# Mutating a minibinder against an Aneurinibacillus Toprim domain-containing protein

The target is a Toprim domain-containing protein from Aneurinibacillus.

Target sequence: MIVNKVIIVEGKTDKKRLEKIIAEPVEIICTHGTLSSKKLEDIYHQAGDADIYIFVDEDSSGRKLRSQLRNEFPNAYHLYTRRSYTEIARTPYEYLAKILWDAHIEINKTVIL

Starting binder sequence: MDPMRDYVRRYAREQGVSEEQTAFFLLVYNFEKREHVREARERGVEDPEGFEAVMAAFEAQFMPLLDRMIARARAQ

Predicted complex (target, then binder):
């Protein structure tokens, strides 16, 4: 199966929450905290020509990680949750679905209804 | 009965939006409504007149969002 979209998230909980909603082939890559040279090479290799979406938490560590990823992938798209939720893990599924839908990522509407 | 939900359903249907997509729009409506109420209560709104104003403001803010969602759904 060919994937044309890659989403970079911080952890496995984030990945699992998004996988419940997404209805098209998407590779979701976890950074697991910090970006090593090895991790960046893995992301670059896995992404290939795919569109890259950066979706990290809205706290200070997430903003720092986003800044690093923006420098490495300047053409990447950026997804944001509300500051009031702060973390993807605490973002209601309805709002995650809206974020993804707004970004032209296919969602499974019946799962969240 | 929530007249705004009936309006959303009718308007989406008139614009040719699928029933599945319309259900998603209603899910977004319900979610945004709950969040508006929660935020108002955090500001200290406690009286019925204040709550009525909060609902009116929410509905006014939701209309442009609905228009954008419909336009996006039709462009796909």
């Amino acid at each position: 199966m060919i994937v044309n979209k890659v989403i970079i998230v911080e952890g496995k909980t984030d990945k699992k929450r998004l996988e419940k909603i997404i209805a098209e082939p998407v590779e979701i890559i976890c950074t697991h905290g910090t970006l090593s040279s090895k991790k960046l090479e893995d992301i670059y290799h896995q992404a290939g020509d795919a569109d890259i979406y950066i979706f990290v938490d809205e706290d200070s560590s997430g903003r720092k990680l986003r800044s690093q990823l923006r420098n490495e992938f300047p053409n990447a798209y950026h997804l944001y949750t509300r500051r009031s939720y702060t973390e993807i893990a605490r973002t209601p599924y309805e709002y995650l679905a809206k974020i993804l839908w707004d970004a032209h990522i296919e969602i499974n509407k019946t799962v969240i209804l | 009965m929530d007249p705004m939900r009936d309006y959303v359903r009718r308007y989406a249907r008139e614009q040719g939006v699928s029933e599945e997509q319309t259900a998603f729009f209603l899910l977004v409506y319900n979610f945004e409504k709950r969040e508006h109420v929660r935020e108002a209560r955090e500001r200290g709104v406690e009286d019925p007149e204040g709550f009525e104003a909060v609902m009116a403001a929410f509905e006014a803010q939701f209309m442009p969002l609905l228009d954008r969602m419909i336009a996006r759904a039709r462009a796909q």

Nothing here is measured in a lab: every structure and every outcome is a computed prediction.

## Beside target K98

Does V28I, in binder helix 2, compromise recognition of the target?

Prediction: No, recognition is expected to improve. Both valine and isoleucine rest against target K98, and the extra carbon may fit the lysine's nonpolar stem more snugly. This variant becomes the working design, the best so far and the base for further mutations.

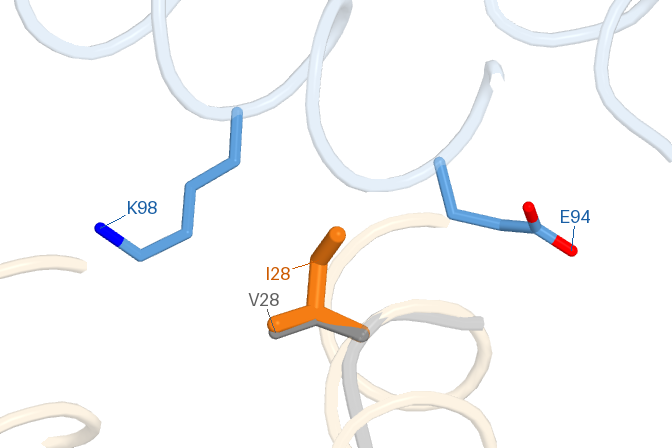
Binder mutation V28I beside target E94 and K98, with the old side chain gray, the new one orange and target residues blue. These views use one predicted model apiece and draw its polar contacts as dashes; a bond that most other predictions lack is treated as absent in the text.

Does L65M, in binder helix 3, affect how the binder binds?

Prediction: It seems to, as modelled binding improves. Methionine keeps leucine's contact with target K98, and binder A73 now meets target W101. The flexible side chain may let the helix settle against the target. L65M is kept.

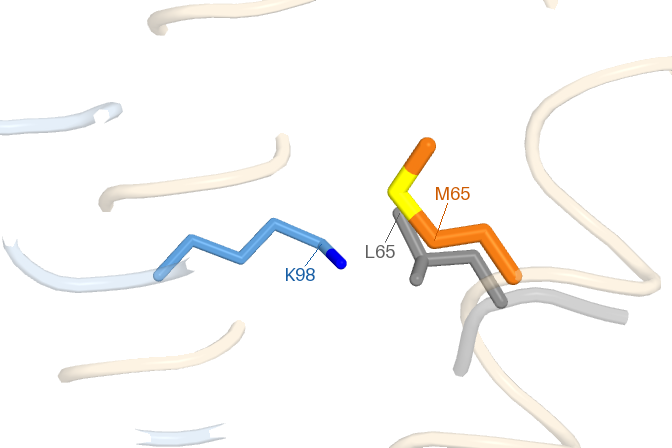
Binder mutation L65M beside target K98.

## Around target Y85, E94 and H104

Can a variant with L27R, F31H and E35Q out-bind the working design?

Prediction: No, it is expected to fall far short. In the working design's helix 2, L27 touches target E94, I112 and L113, F31 lies against target P92, E94 and Y95, and E35 hydrogen-bonds to target Y85. Making two nonpolar side chains polar may be costly, but the variant cannot be placed reliably, and no mutation can be singled out. All are dropped.

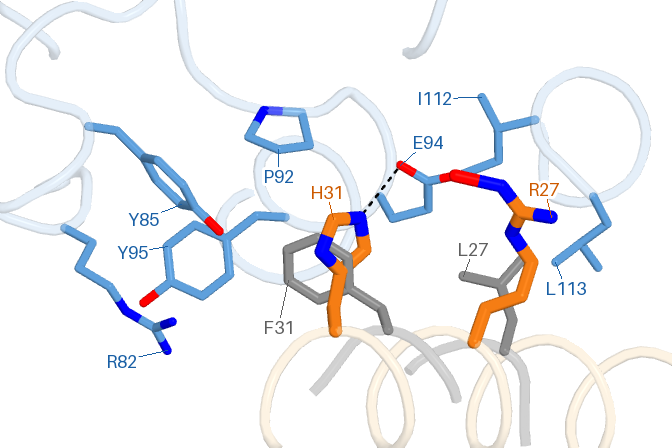
Binder mutations F31H and L27R, with target residues including P92, E94, Y95 and I112.

Is binding preserved, improved or reduced following A23V, R34N and R72N?

Prediction: Computed binding is reduced. Binder position 23 gives up a marginal contact with target L113, and N34 lacks arginine's salt bridge to target E94. In helix 3, N72 still hydrogen-bonds to target H104 and nearby backbone, while binder E20 and Q21 lose packing against target K109 and W101, respectively. The missing bridge is a plausible but unisolated cause. The working design stands.

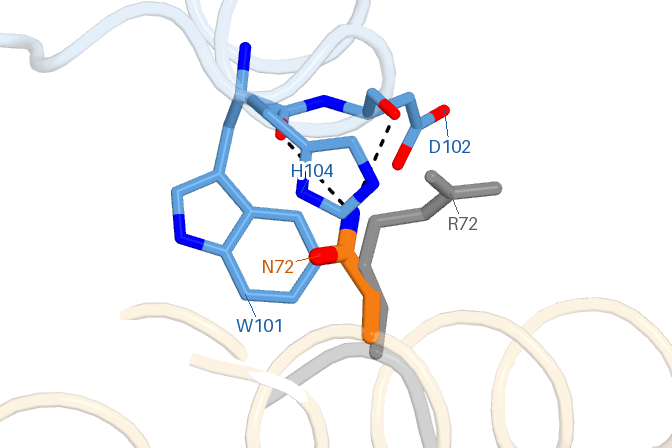
Binder mutation R72N with target W101, D102 and H104.

Does E35Q alone strengthen binding?

Prediction: No, modelled binding gets much weaker. The hydrogen bond to target Y85 disappears, leaving glutamine only grazing that residue and target R82. Binder Q21 also loses packing against target W101. A carboxylate probably suits the tyrosine hydroxyl and nearby positive charge better than an amide does. E35 stays.

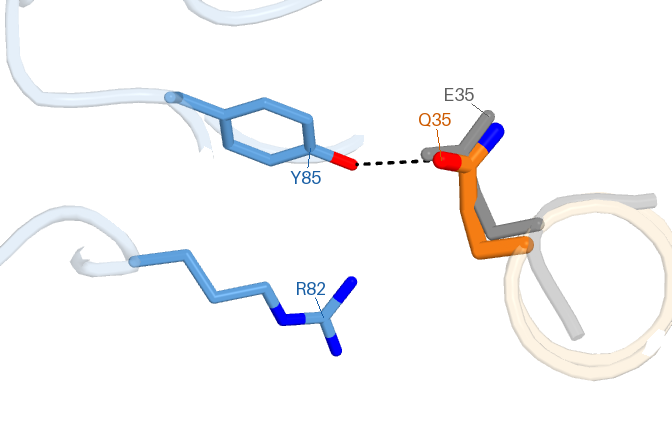
Binder mutation E35Q with target R82 and Y85.

## From target K109 to R82

Is the variant with Q21D and R68Q better, worse or a tie?

Prediction: Better. In helix 2, binder Q21 hydrogen-bonds to target W101 and K109, whereas D21 forms a salt bridge with K109. Binder E20 now bridges to that lysine too, and binder M69 reaches target K98. Position 68, in helix 3, has no lasting target contact either way. Charge pairing is the likelier explanation, though the mutations are not tested apart. Both are kept.

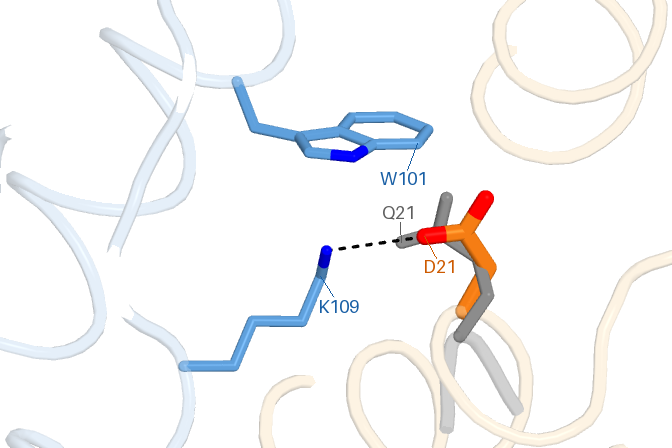
Binder mutation Q21D with target W101 and K109.

Do F25Y, F31H and E32Q together compromise recognition?

Prediction: Yes, modelled recognition is badly compromised. Beforehand, these helix 2 residues supply F25's contact with target W101, F31's contacts around target Y95 and E32's salt bridge to target R82. Added ring polarity and lost charge could both matter, but there is no trustworthy bound structure to inspect. None is kept.

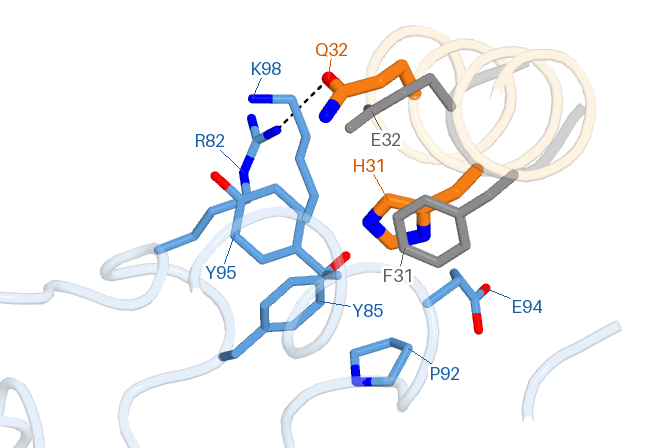
Binder mutations F31H and E32Q, with target residues including R82, P92, E94 and Y95.

Does F24Y affect how the binder binds?

Prediction: It seems to, as computed binding weakens sharply. Binder F24, in helix 2, nestles among target A97, W101, I107, K109 and I112. Tyrosine keeps all but A97, suggesting that its hydroxyl fits poorly in this largely nonpolar pocket. Binder E20 also loses its salt bridge, L27 its contact with target I112, and M69 its contact with target K98. F24 stays.

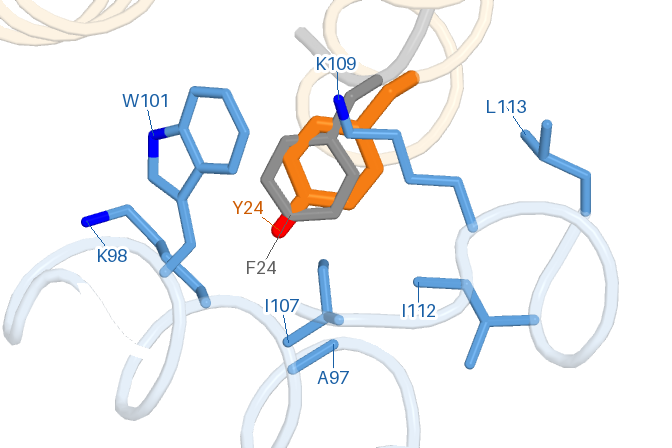
Binder mutation F24Y among target residues including A97, W101, I107 and I112.

Can the E32K variant out-bind the working design?

Prediction: No, it is expected to fall far short. The salt bridge to target R82 is gone, and lysine merely brushes target Y95. Reversing the charge probably turns attraction into repulsion. Among other shifts, binder R72 gains a salt bridge to target D102, without rescuing the variant. E32 stays.

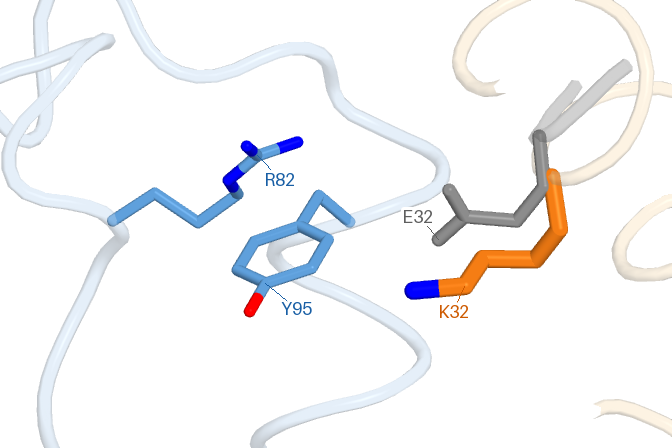
Binder mutation E32K with target R82 and Y95.

Is binding preserved, improved or reduced following F24Y, F31Y and M65E?

Prediction: Modelled binding is greatly reduced. The mutations add hydroxyls to the binder rings facing target A97 and Y95, and replace the methionine beside target K98 with an acid. No dependable bound arrangement emerges. F24Y is very harmful alone and may suffice to explain this, leaving the other two unjudged. All are dropped.

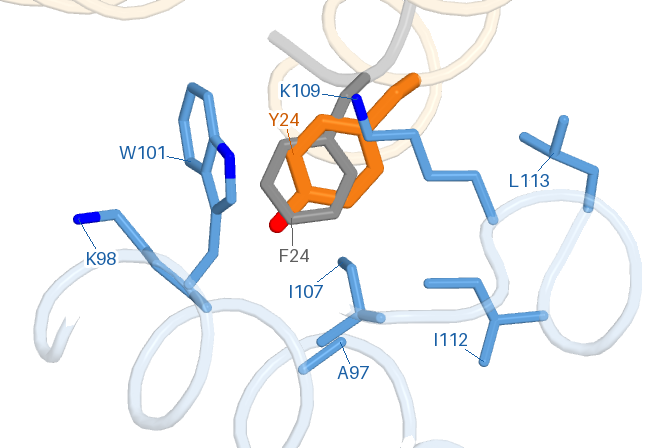
Binder mutation F24Y, with target residues including A97, W101, I107 and K109.

## Along binder helices 3 and 2

Does M63E strengthen binding?

Prediction: No, computed binding stays about the same. Neither residue at this helix 3 position holds a target contact. Binder E35 gains packing against target Y85, while binder E20 loses its bridge to target K109, which suggests that this bridge is dispensable. The working design is unchanged.

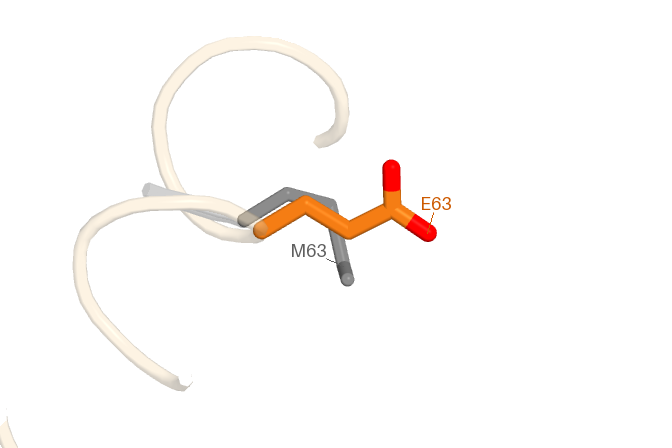
Binder mutation M63E, with no target residue near enough to draw.

Is the variant with M69Q and R72M better, worse or a tie?

Prediction: Far worse. Binder Q69 still touches target W101 and adds a hydrogen bond to target D102, but leaves target K98. Binder M72 only rests against target H104, without arginine's hydrogen bonds to H104 and the W101 backbone. Losses elsewhere include binder R34's bridge to target E94. Either mutation could be loosening helix 3's hold, and neither is kept.

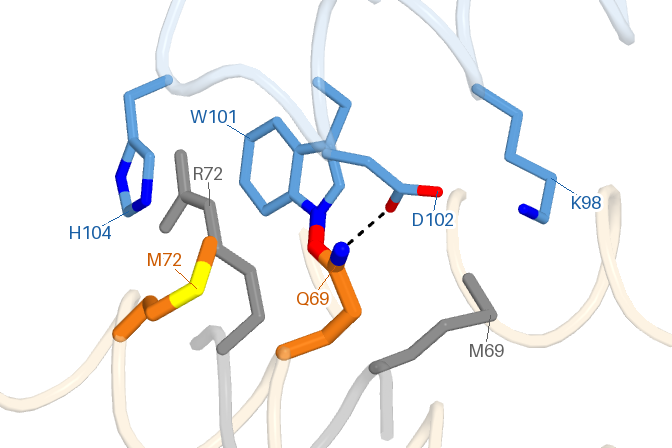
Binder mutations R72M and M69Q with target K98, W101, D102 and H104.

Do F31M, R34N and E35D compromise recognition?

Prediction: Yes, recognition is expected to suffer severely. Binder M31 retains target E94 and Y95 but misses P92, and N34 loses the bridge to E94. Binder D35 keeps the hydrogen bond to target Y85 and adds a salt bridge to target R82. The losses presumably outweigh that gain, though the blame cannot be divided. The working design stands.

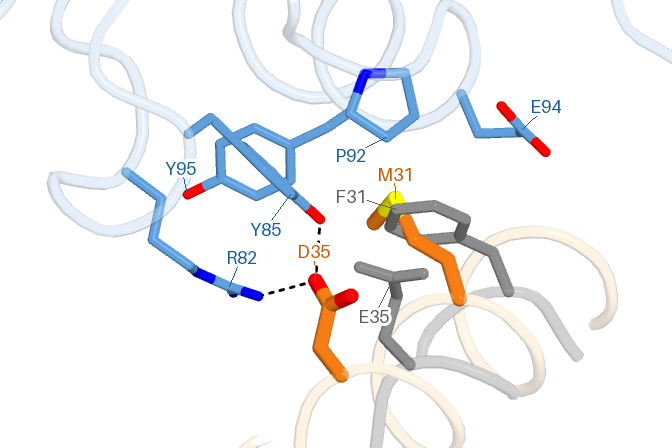
Binder mutations F31M and E35D with target R82, Y85, P92, E94 and Y95.

Does M69L affect how the binder binds?

Prediction: It seems to, as modelled binding weakens. Methionine spans target K98 and W101, whereas leucine only skims target W101 and D102. Binder E20's bridge also goes. Leucine is nonpolar too, but its branched chain probably lacks the reach. M69 stays.

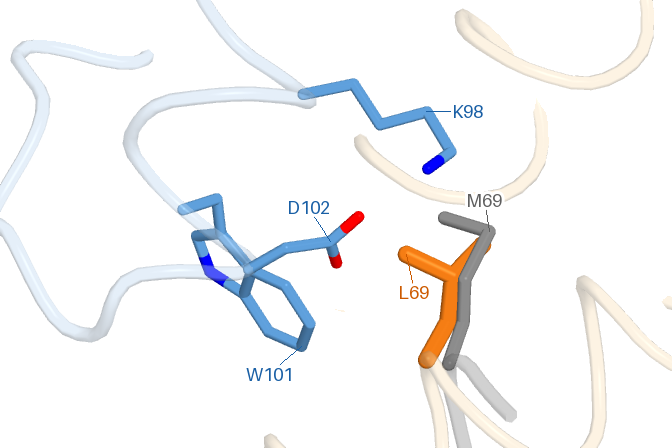
Binder mutation M69L with target K98, W101 and D102.

Can a variant with T22V, L27A and M63E out-bind the working design?

Prediction: Yes, it is expected to. Binder positions 22 and 63 make no persistent target contact before or after, and A27 keeps target I112 while giving up E94 and L113. These contacts do not explain the gain. M63E ties alone, hinting at the helix 2 mutations, perhaps through alanine's preference for helices. All three are kept.

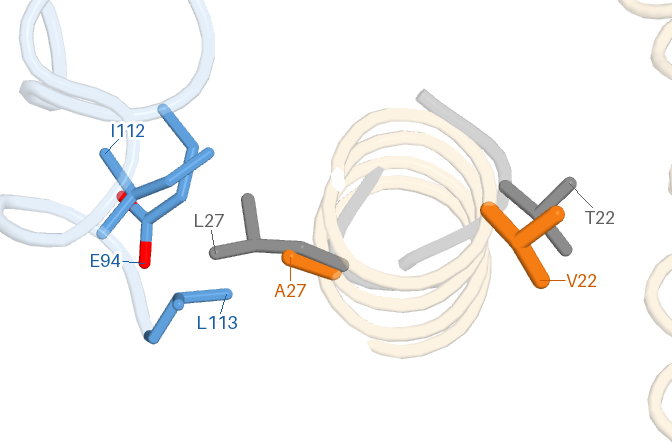
Binder mutations L27A and T22V with target E94, I112 and L113.

Is binding preserved, improved or reduced following E35R?

Prediction: Computed binding is greatly reduced. Arginine forfeits the hydrogen bond to target Y85 and presses against the like-charged target R82, although binder I28 gains contact with target E94. Together with E35Q, this suggests that the position needs negative charge. E35 stays.

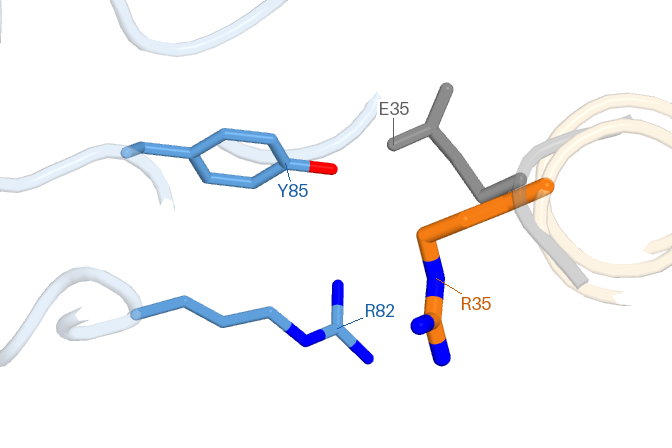
Binder mutation E35R with target R82 and Y85.

Do D21L and F24S strengthen binding?

Prediction: No, modelled binding gets much weaker. Leucine cannot reproduce binder D21's salt bridge to target K109, and serine is probably too small and polar for the pocket F24 fills. The variant's placement is uncertain, so both remain inferences. Neither mutation is kept.

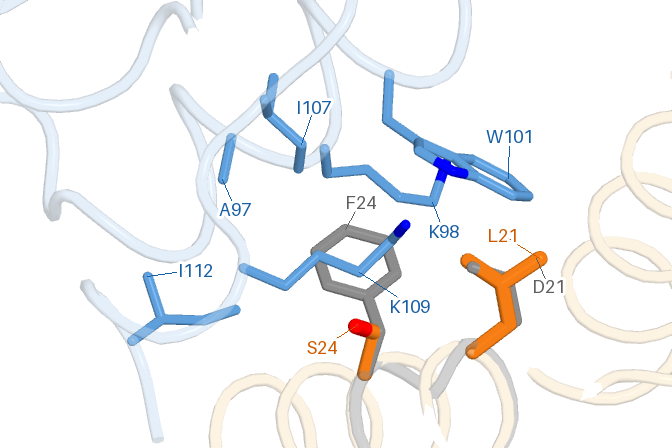
Binder mutations F24S and D21L laid onto the earlier design's pose, with target residues including A97, W101, K109 and I112.

## The whole interface

The best design carries Q21D, T22V, L27A, V28I, M63E, L65M and R68Q. It is predicted to bind far better than the start, with a confidently modelled interface.

Final binder sequence: MDPMRDYVRRYAREQGVSEEDVAFFLAIYNFEKREHVREARERGVEDPEGFEAVMAAFEAQFEPMLDQMIARARAQ

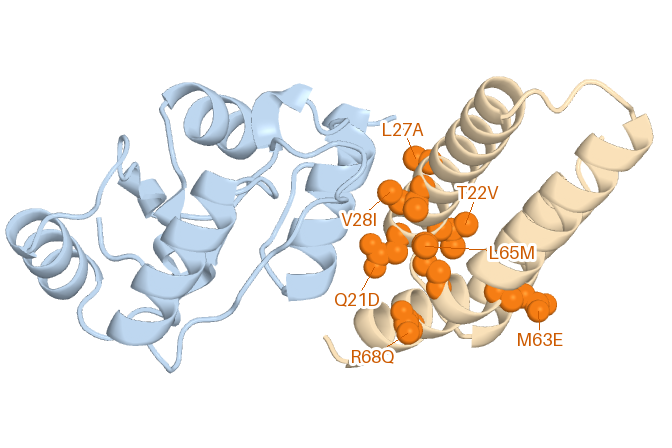
The final complex, with the target pale blue, the binder pale orange and side chains that differ from the start as orange spheres.

The predictions favor a nonpolar center on the binder: phenylalanine at 24 in the pocket by target A97 and W101, isoleucine at 28, and methionines at 65 and 69 along target K98. Binder F25 and F31 add aromatic contacts, though they are mutated only in combinations, and alanine suffices at 27.

Around that center, they favor complementary charges, most clearly binder glutamates at 32 and 35 facing target R82 and Y85. Combined mutations also support binder D21 opposite target K109, R34 opposite target E94, and a hydrogen-bonding R72 beside target H104. The changes to avoid are a hydroxyl on the ring at 24, a shorter branched chain at 69, a neutral amide at 35, and positive charge near target R82.